Student: The target is a pseudouridine synthase from Gammaproteobacteria: VYRIYDLVTYGNIIAGGTIDEPIKRHPVDRVKMAILPGGRDAVTHYNVKERFRDFTRVQAQLETGRTHQIRVHFSYIGHGLVGDQVYMNRVRFPAGASELLIETLRGFKRQALHAAK

The starting binder is: HFNLTKENVKYFLVIISSVLGLLGSLEEQAEEIKEDPEKIAELIEENREEFIENLEDYDDDEITRQVLEAVKAGEFDYKEFIQDILEVIENQ

A model of the two together, with the target as the first chain:
């Protein structure tokens, strides 16, 4: 059993899957990681737990623990994590979202990842 | 004990954020560390194996490599390390 995380992504993910893309340090920005040939093996499995209009609750199972693996992998498939200010091209909020809802979604950044045995 | 600089502290903040699952900017992560540095040190120690794996992503940096060696050897003071990081941050 690998590390299991509950997380919230932007966008509507239809079905579970596997992201198997190698990760290494970003060649230009030393505080970012990137998916590139020659990186270390990185595998993230995920299941859809709940869908909302503009985001999805996902449970991820990591076979590996590369730096920022979940953040990099979900950004790669176009479904970056709510609260991730580094790997998202831009922050998207549901249409008509109140400031309270927006702050609640951003608050998930501390609780969107939870390691479990 | 480690020669921490503004540059390599950023690497350690990235590593800590990865181990703890923190998603915010480096500045926001620094604030979370300031709020309870002893708890942060405890959490990193509890997740020592992931900390080691993440340190390896930055082992081209000499200071990071020194930290990695100390952690592997069981000679690493997590609390002192977190406090040293905070000193670099607060002296900017």
């Amino acid at each position: 059993v690998y590390r299991i995380y509950d997380l919230v992504t932007y966008g509507n993910i239809i079905a579970g899957g596997t992201i198997d893309e190698p990760i290494k340090r970003h060649p230009v920005d030393r505080v970012k990681m990137a998916i590139l040939p020659g990186g270390r093996d990185a595998v993230t499995h995920y299941n859809v737990k709940e869908r909302f209009r503009d985001f999805t609750r996902v449970q991820a199972q990591l076979e590996t623990g590369r730096t920022h693996q979940i953040r990099v992998h979900f950004s790669y498939i176009g479904h970056g994590l709510v609260g991730d200010q580094v790997y998202m091209n831009r922050v998207r909020f549901p249409a008509g979202a109140s400031e309270l809802l927006i702050e609640t979604l951003r608050g998930f950044k501390r609780q969107a990842l939870h390691a479990a045995k | 004990h480690f020669n921490l600089t503004k540059e390599n502290v950023k690497y350690f903040l990235v590593i800590i954020s990865s181990v703890l699952g923190l998603l915010g900017s480096l500045e926001e992560q620094a604030e979370e560390i300031k709020e309870d540095p002893e708890k942060i040190a405890e959490l990193i120690e509890e997740n020592r194996e992931e900390f080691i794996e993440n340190l390896e992503d930055y082992d081209d940096d000499e200071i990071t490599r020194q930290v990695l060696e100390a952690v592997k050897a069981g000679e690493f003071d997590y609390k002192e390390f977190i406090q040293d990081i905070l000193e670099v941050i607060e002296n900017q």

All structures and binding outcomes here are computed rather than measured.

The first design changes the binder's glutamate 28, which forms a salt bridge with target Lys109, to arginine. What is the predicted consequence for binding?

Tutor: Reduced binding. Arg28 finds no lasting contact, probably because a positive side chain now faces a positive lysine. The starting binder remains the parent sequence.

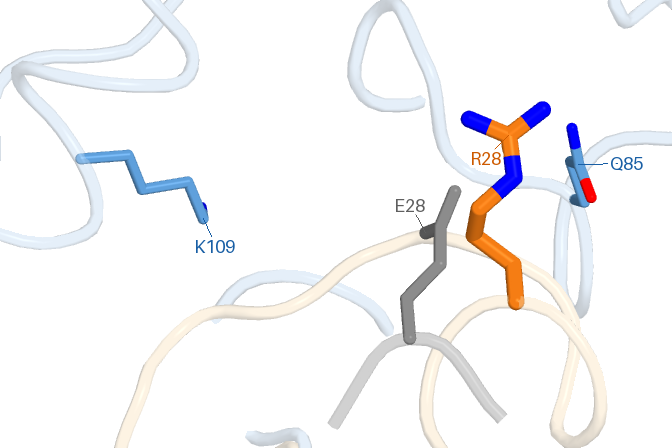
Glutamate 28 to arginine near target Gln85 and Lys109, with the old side chain gray, the new one orange and target residues blue. The close-ups each come from a single predicted structure, whose polar contacts are dashed; the text follows the consensus of the predictions, so the two can differ.

Student: Binder Tyr58 rests against target Arg25 and hydrogen-bonds to the backbone of target Arg30. Does tyrosine 58 to phenylalanine reduce the predicted affinity?

Tutor: No, it raises it. The hydrogen bond goes with the hydroxyl, but the ring now lies against target Met33 and Thr67 as well as Arg25. Nonpolar packing seems to matter more here. This design becomes the parent sequence.

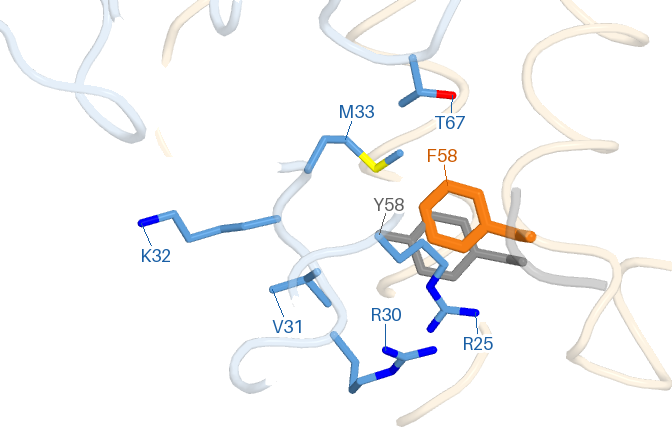
Tyrosine 58 to phenylalanine, with target Arg25, Arg30, Met33 and Thr67.

Student: Leu22, in a binder loop, hydrogen-bonds through its backbone to target Arg71. Is modelled binding impaired by leucine 22 to glutamine?

Tutor: Not at all; it's enhanced. The backbone bond stays and no new contact appears, so the contacts don't explain the gain. Gln22 is carried forward.

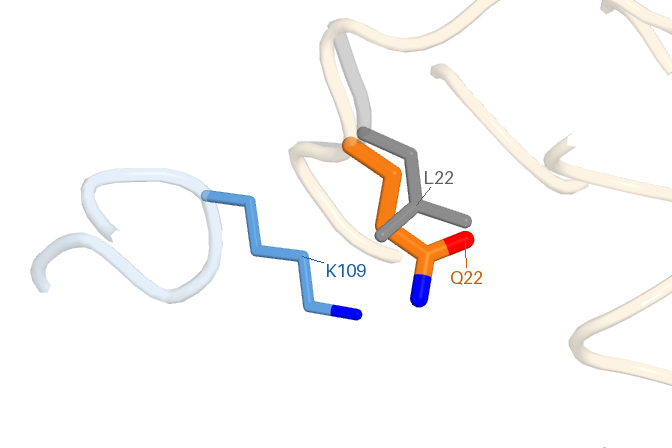
Leucine 22 to glutamine, with target Lys109.

Student: Binder Val19 has no regular target contact, while Glu53 pairs with target Arg3. If we combined valine 19 to glutamate with glutamate 53 to glutamine, would binding suffer?

Tutor: Yes, severely, in the prediction, and no reliable binding arrangement emerges. Losing the salt bridge could hurt, as could a new charge at 19, but this design can't separate them. Both are dropped.

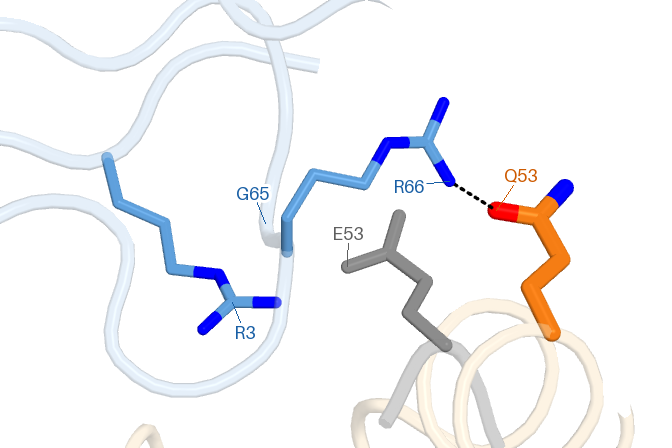
Glutamate 53 to glutamine, with target Arg3, Gly65 and Arg66.

Student: Tyr11, on the binder's first helix, lies against target Arg30 and Val31. Summarise the expected effect of tyrosine 11 to tryptophan.

Tutor: Greatly reduced predicted binding. Trp11 touches the same residues, while a hydrogen bond from binder Asn54 moves from the backbone of target Thr67 to that of Gly65. The larger ring may disturb the fit, though the contacts give no clear cause. Tyr11 stays.

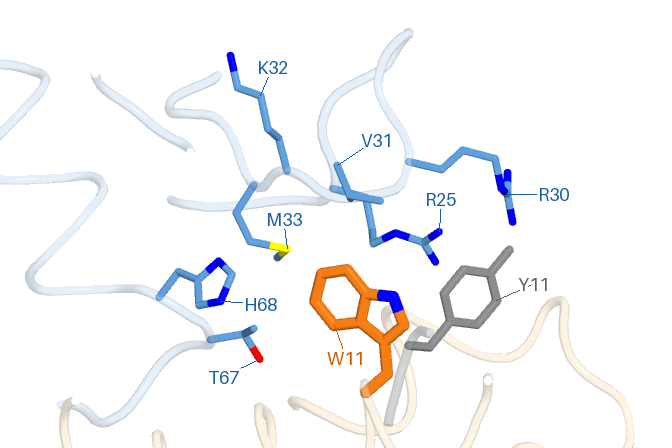
Tyrosine 11 to tryptophan, with target Arg25, Arg30 and Val31.

Student: Binder Ser18 touches target Thr67 and hydrogen-bonds to the backbone of target His68. Does serine 18 to glycine lower the computed affinity?

Tutor: Yes, it does. Gly18 only grazes His68. The small hydroxyl probably provides a useful anchor, and glycine also tends to loosen helices. The parent sequence stands.

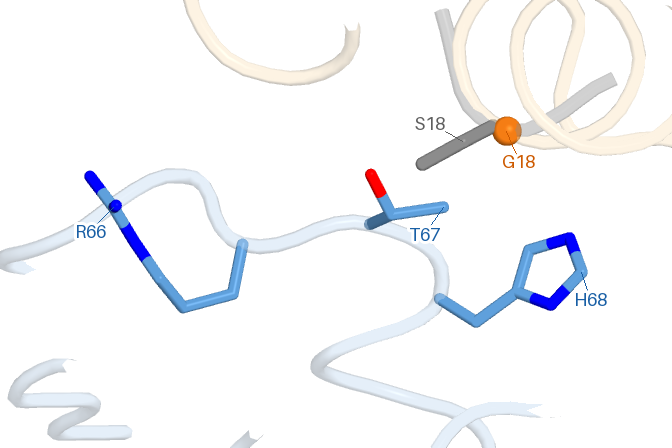
Serine 18 to glycine, with target Arg66, Thr67 and His68.

Student: Is binding impaired by changing the binder's phenylalanine 58, which sits against target Arg25, Met33 and Thr67, to glycine?

Tutor: Yes, it's predicted to be impaired. Gly58 loses those contacts, and binder Tyr11 shifts from target Arg30 and Val31 to Met33. The ring apparently fills a space and helps position its neighbours, so we keep it.

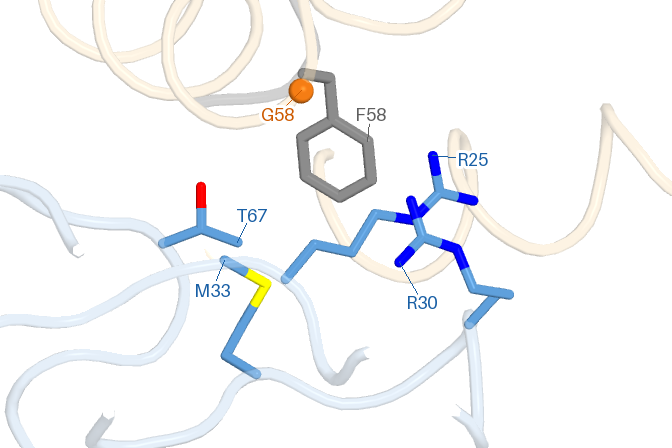
Phenylalanine 58 to glycine, with target Arg25, Met33 and Thr67.

Student: Binder Leu23 nestles against target Arg71, Leu81 and Gly83, with a backbone bond to Arg71. Binder Asn54 touches and hydrogen-bonds to target Thr67. With leucine 23 to glutamine and asparagine 54 to arginine, would binding suffer?

Tutor: Yes, the predicted loss is large, and the binder can't be placed with confidence. Glutamine brings polarity to a largely nonpolar contact, and arginine brings bulk and charge to a close hydrogen-bonding site. Either could be responsible, and neither is kept.

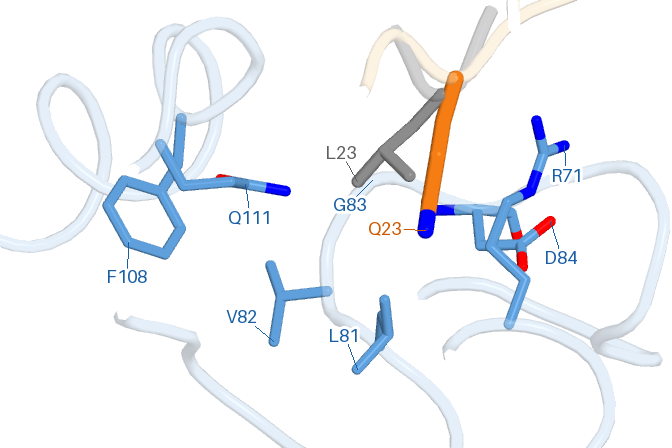
Leucine 23 to glutamine, laid onto the parent's pose, with target Arg71, Leu81 and Gly83.

Student: Binder Lys6 has no persistent target contact, and Glu50 both packs and forms a salt bridge with target Arg3. What do lysine 6 to proline and glutamate 50 to methionine do together?

Tutor: They enhance predicted binding. Pro6 stays clear of the target, and Met50 rests on Arg3 without the salt bridge. Binder Tyr11 and Val14 gain hydrogen bonds to target Arg25 and His68, respectively. Methionine may suit arginine's hydrocarbon stem, and proline may steady the start of the helix, but neither can be credited alone. Both enter the parent sequence.

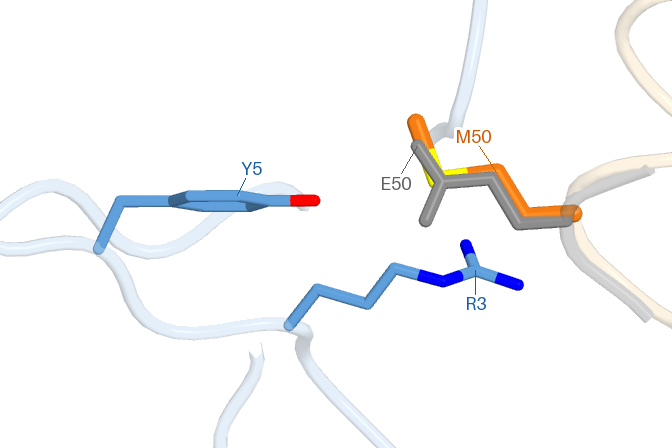
Glutamate 50 to methionine, with target Arg3 and Tyr5.

Student: Binder Glu53 still pairs with target Arg3. Does glutamate 53 to lysine reduce affinity?

Tutor: Yes, the modelled affinity falls sharply, leaving no dependable pose. Lysine is probably repelled by target Arg3 and nearby Arg66. The replacement is discarded.

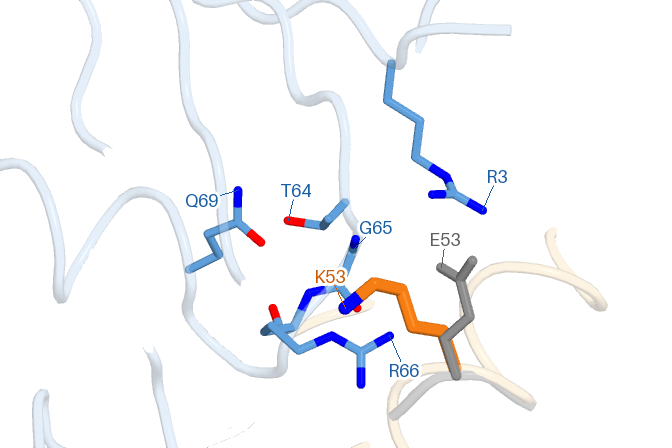
Glutamate 53 to lysine, laid onto the parent's pose, with target Arg3 and Arg66.

Student: Leu26, on the binder's second helix, touches target Val31. Is binding impaired by leucine 26 to isoleucine?

Tutor: No, it's predicted to be roughly preserved. Ile26 no longer holds that contact, which suggests it contributes little. With nothing gained, Leu26 stays.

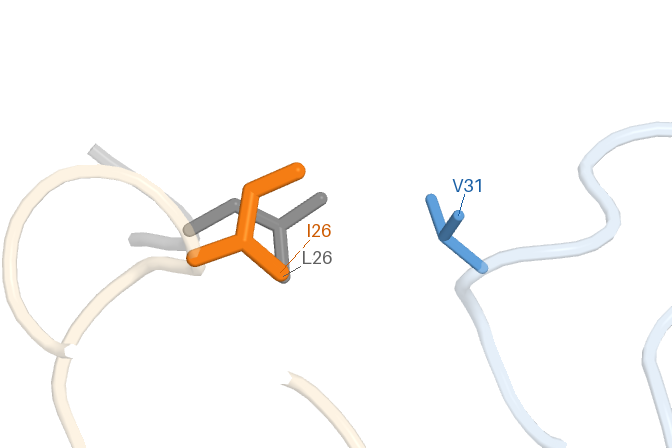
Leucine 26 to isoleucine, with target Val31.

Student: Gly21, in a binder loop, just brushes target Gln111 and Ala112. If we changed glycine 21 to tyrosine, would binding suffer?

Tutor: Yes, predicted binding would suffer badly. Tyr21 reaches target Ile70 and Arg71, but the binder shifts, and its Tyr11 and Val14 lose their hydrogen bonds to the target. There seems to be no room for a ring in the original arrangement. Gly21 remains.

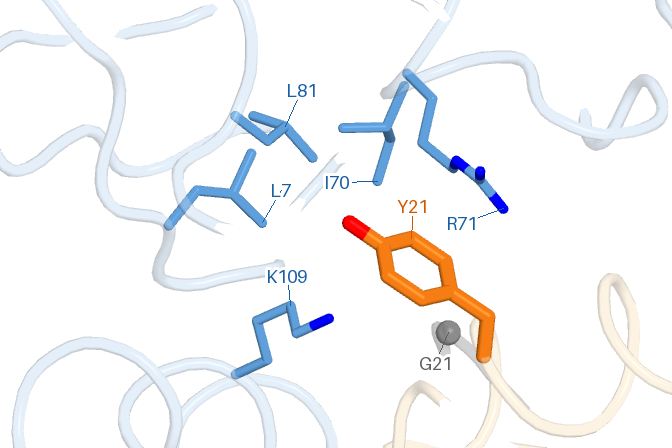
Glycine 21 to tyrosine, with target Ile70, Arg71 and Leu81.

Student: Binder Val14 fits against target Val31 and His68, with a backbone bond to the histidine. Summarise the effect of valine 14 to tyrosine.

Tutor: Much weaker predicted binding. Tyr14 still touches both, adds target Lys32 and hydrogen-bonds to the Val31 backbone, but the bond to His68 goes. A compact side chain probably fits better, despite the ring's extra reach. We keep valine.

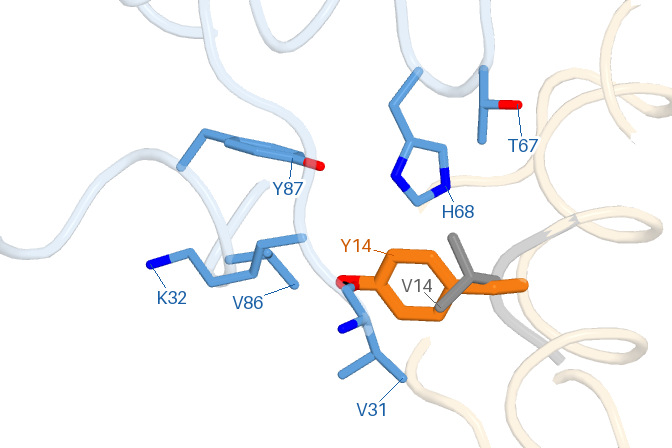
Valine 14 to tyrosine, with target Val31, Lys32 and His68.

Student: Binder Ser18 now touches target Thr67 and His68, still bonding to the latter's backbone. Does serine 18 to histidine reduce the expected affinity?

Tutor: Yes, greatly. His18 keeps those contacts, but binder Val14 and Ser17 lose their hydrogen bonds to target His68. Taken with the glycine design, this suggests the site needs a small polar side chain. Serine is retained.

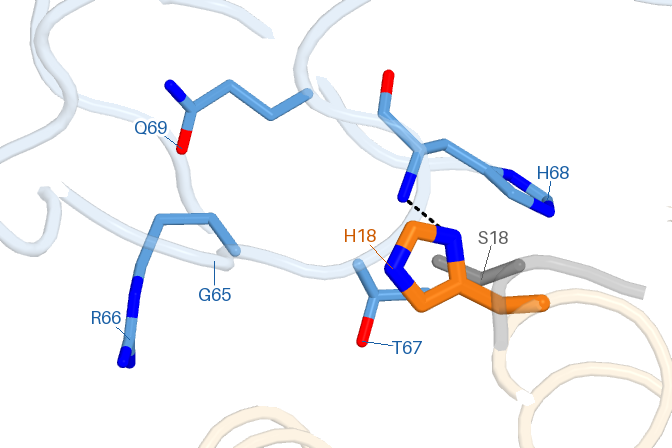
Serine 18 to histidine, with target Arg66, Thr67 and His68.

Student: Binder Asp57 forms a salt bridge with target Arg66 and hydrogen-bonds to both the side chain and backbone of target Thr67. Is binding impaired by aspartate 57 to asparagine?

Tutor: Yes, heavily, according to the prediction. Asn57 still touches both residues but loses the salt bridge and the bond to the Thr67 backbone. The shapes are so alike that the charged carboxylate is probably what counts. Asp57 stays.

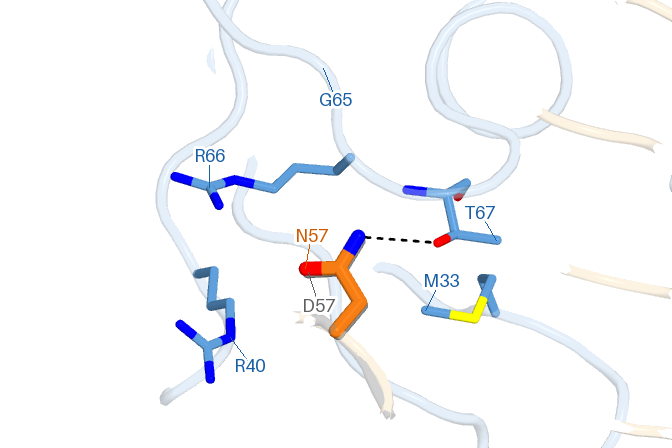
Aspartate 57 to asparagine, with target Arg40, Arg66 and Thr67.

Student: Asp60, in a binder loop, pairs with target Arg25 and Arg30. With aspartate 60 to arginine, would binding suffer?

Tutor: Yes, predicted binding would drop steeply, with no trustworthy placement of the binder. Attraction to those arginines presumably turns into repulsion. The parent sequence is unchanged.

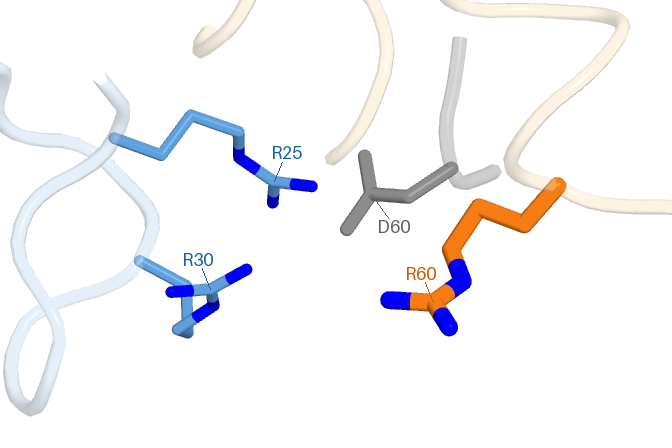
Aspartate 60 to arginine, laid onto the parent's pose, with target Arg25 and Arg30.

Student: What is the consequence of changing the binder's glutamate 53, paired with target Arg3, to aspartate?

Tutor: Enhanced binding is predicted. Asp53 switches to salt bridges with target Arg40 and Arg66, while binder Asn47 hydrogen-bonds to target Arg3 and binder Glu56 pairs with Arg40. The shorter side chain seems to sit better among these arginines. This becomes the parent sequence.

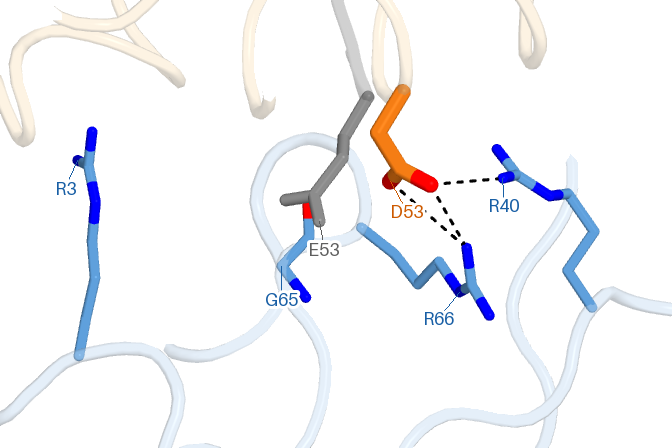
Glutamate 53 to aspartate, with target Arg3, Arg40 and Arg66.

Student: Given those salt bridges to target Arg40 and Arg66, does the binder's aspartate 53 to leucine reduce affinity?

Tutor: No, the computed affinity is about the same. Leu53 leans on target Val1 and Arg66, and binder Asp57 takes up a salt bridge with Arg66. Packing and a neighbouring acid apparently compensate, so charge at 53 is not essential. Asp53 stays.

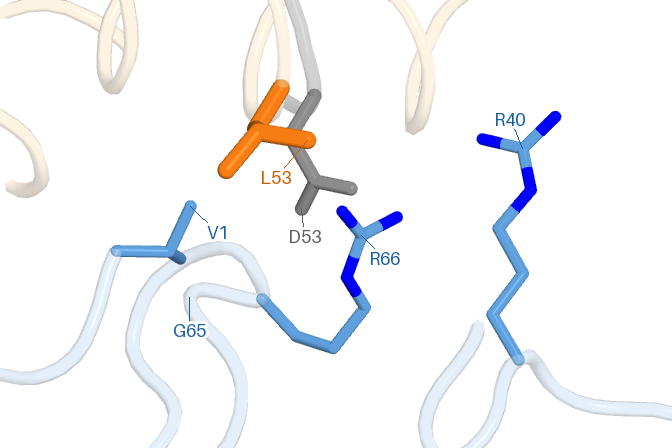
Aspartate 53 to leucine, with target Val1, Arg40 and Arg66.

Student: Binder Tyr11 lies against target Arg30 and Val31. Is binding impaired by tyrosine 11 to aspartate?

Tutor: No, predicted binding is largely preserved. Asp11 forms salt bridges with target Arg25 and Arg30, which may offset the lost ring packing and the backbone bonds lost at binder Val14 and Leu23. The parent sequence keeps Tyr11.

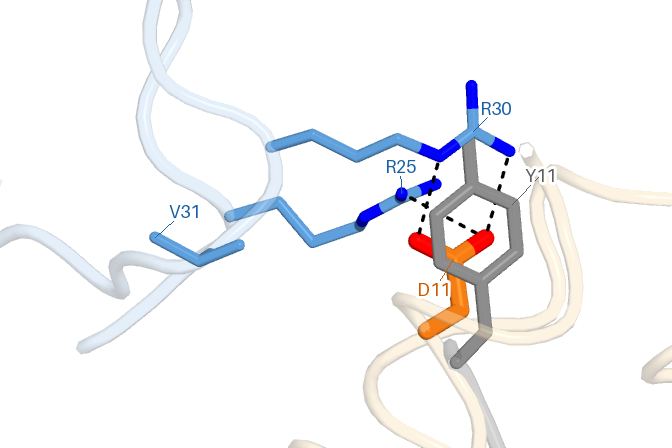
Tyrosine 11 to aspartate, with target Arg25, Arg30 and Val31.

Student: Which design is best overall?

Tutor: The one carrying Pro6, Gln22, Met50, Asp53 and Phe58. It is predicted to bind far better than the starting binder, with a confidently modelled interface. Its sequence is: HFNLTPENVKYFLVIISSVLGQLGSLEEQAEEIKEDPEKIAELIEENREMFIDNLEDFDDDEITRQVLEAVKAGEFDYKEFIQDILEVIENQ

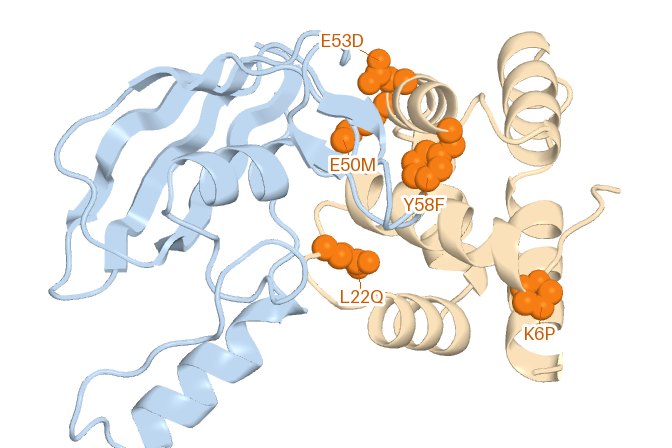
The final complex, with the target pale blue, the binder pale orange and side chains that differ from the start as orange spheres.

Student: What does this target want from a binder?

Tutor: The predictions favor acids facing its positive surface: binder Asp57 by target Arg40 and Thr67, Asp60 by Arg25 and Arg30, and Glu28 by Lys109. Binder position 53 does well with aspartate or leucine. Avoid positive charge at 28, 53 and 60, and even a neutral amide at 57.

They also favor phenylalanine at binder position 58, against target Arg25, Met33 and Thr67, and compact Val14 and Ser18 around target His68. Binder Leu23, against target Leu81, and Asn54, against target Thr67, look worth preserving, though they were only replaced together. Gln22 is favored for unclear reasons, and Pro6 and Met50 as a pair.

On the binder, position 11 accepts tyrosine or aspartate, and 26 accepts leucine or isoleucine. Avoid glycine at 18 and 58, and added bulk at 11, 14, 18 and 21, where larger rings are predicted to weaken binding sharply even when they reach more of the target.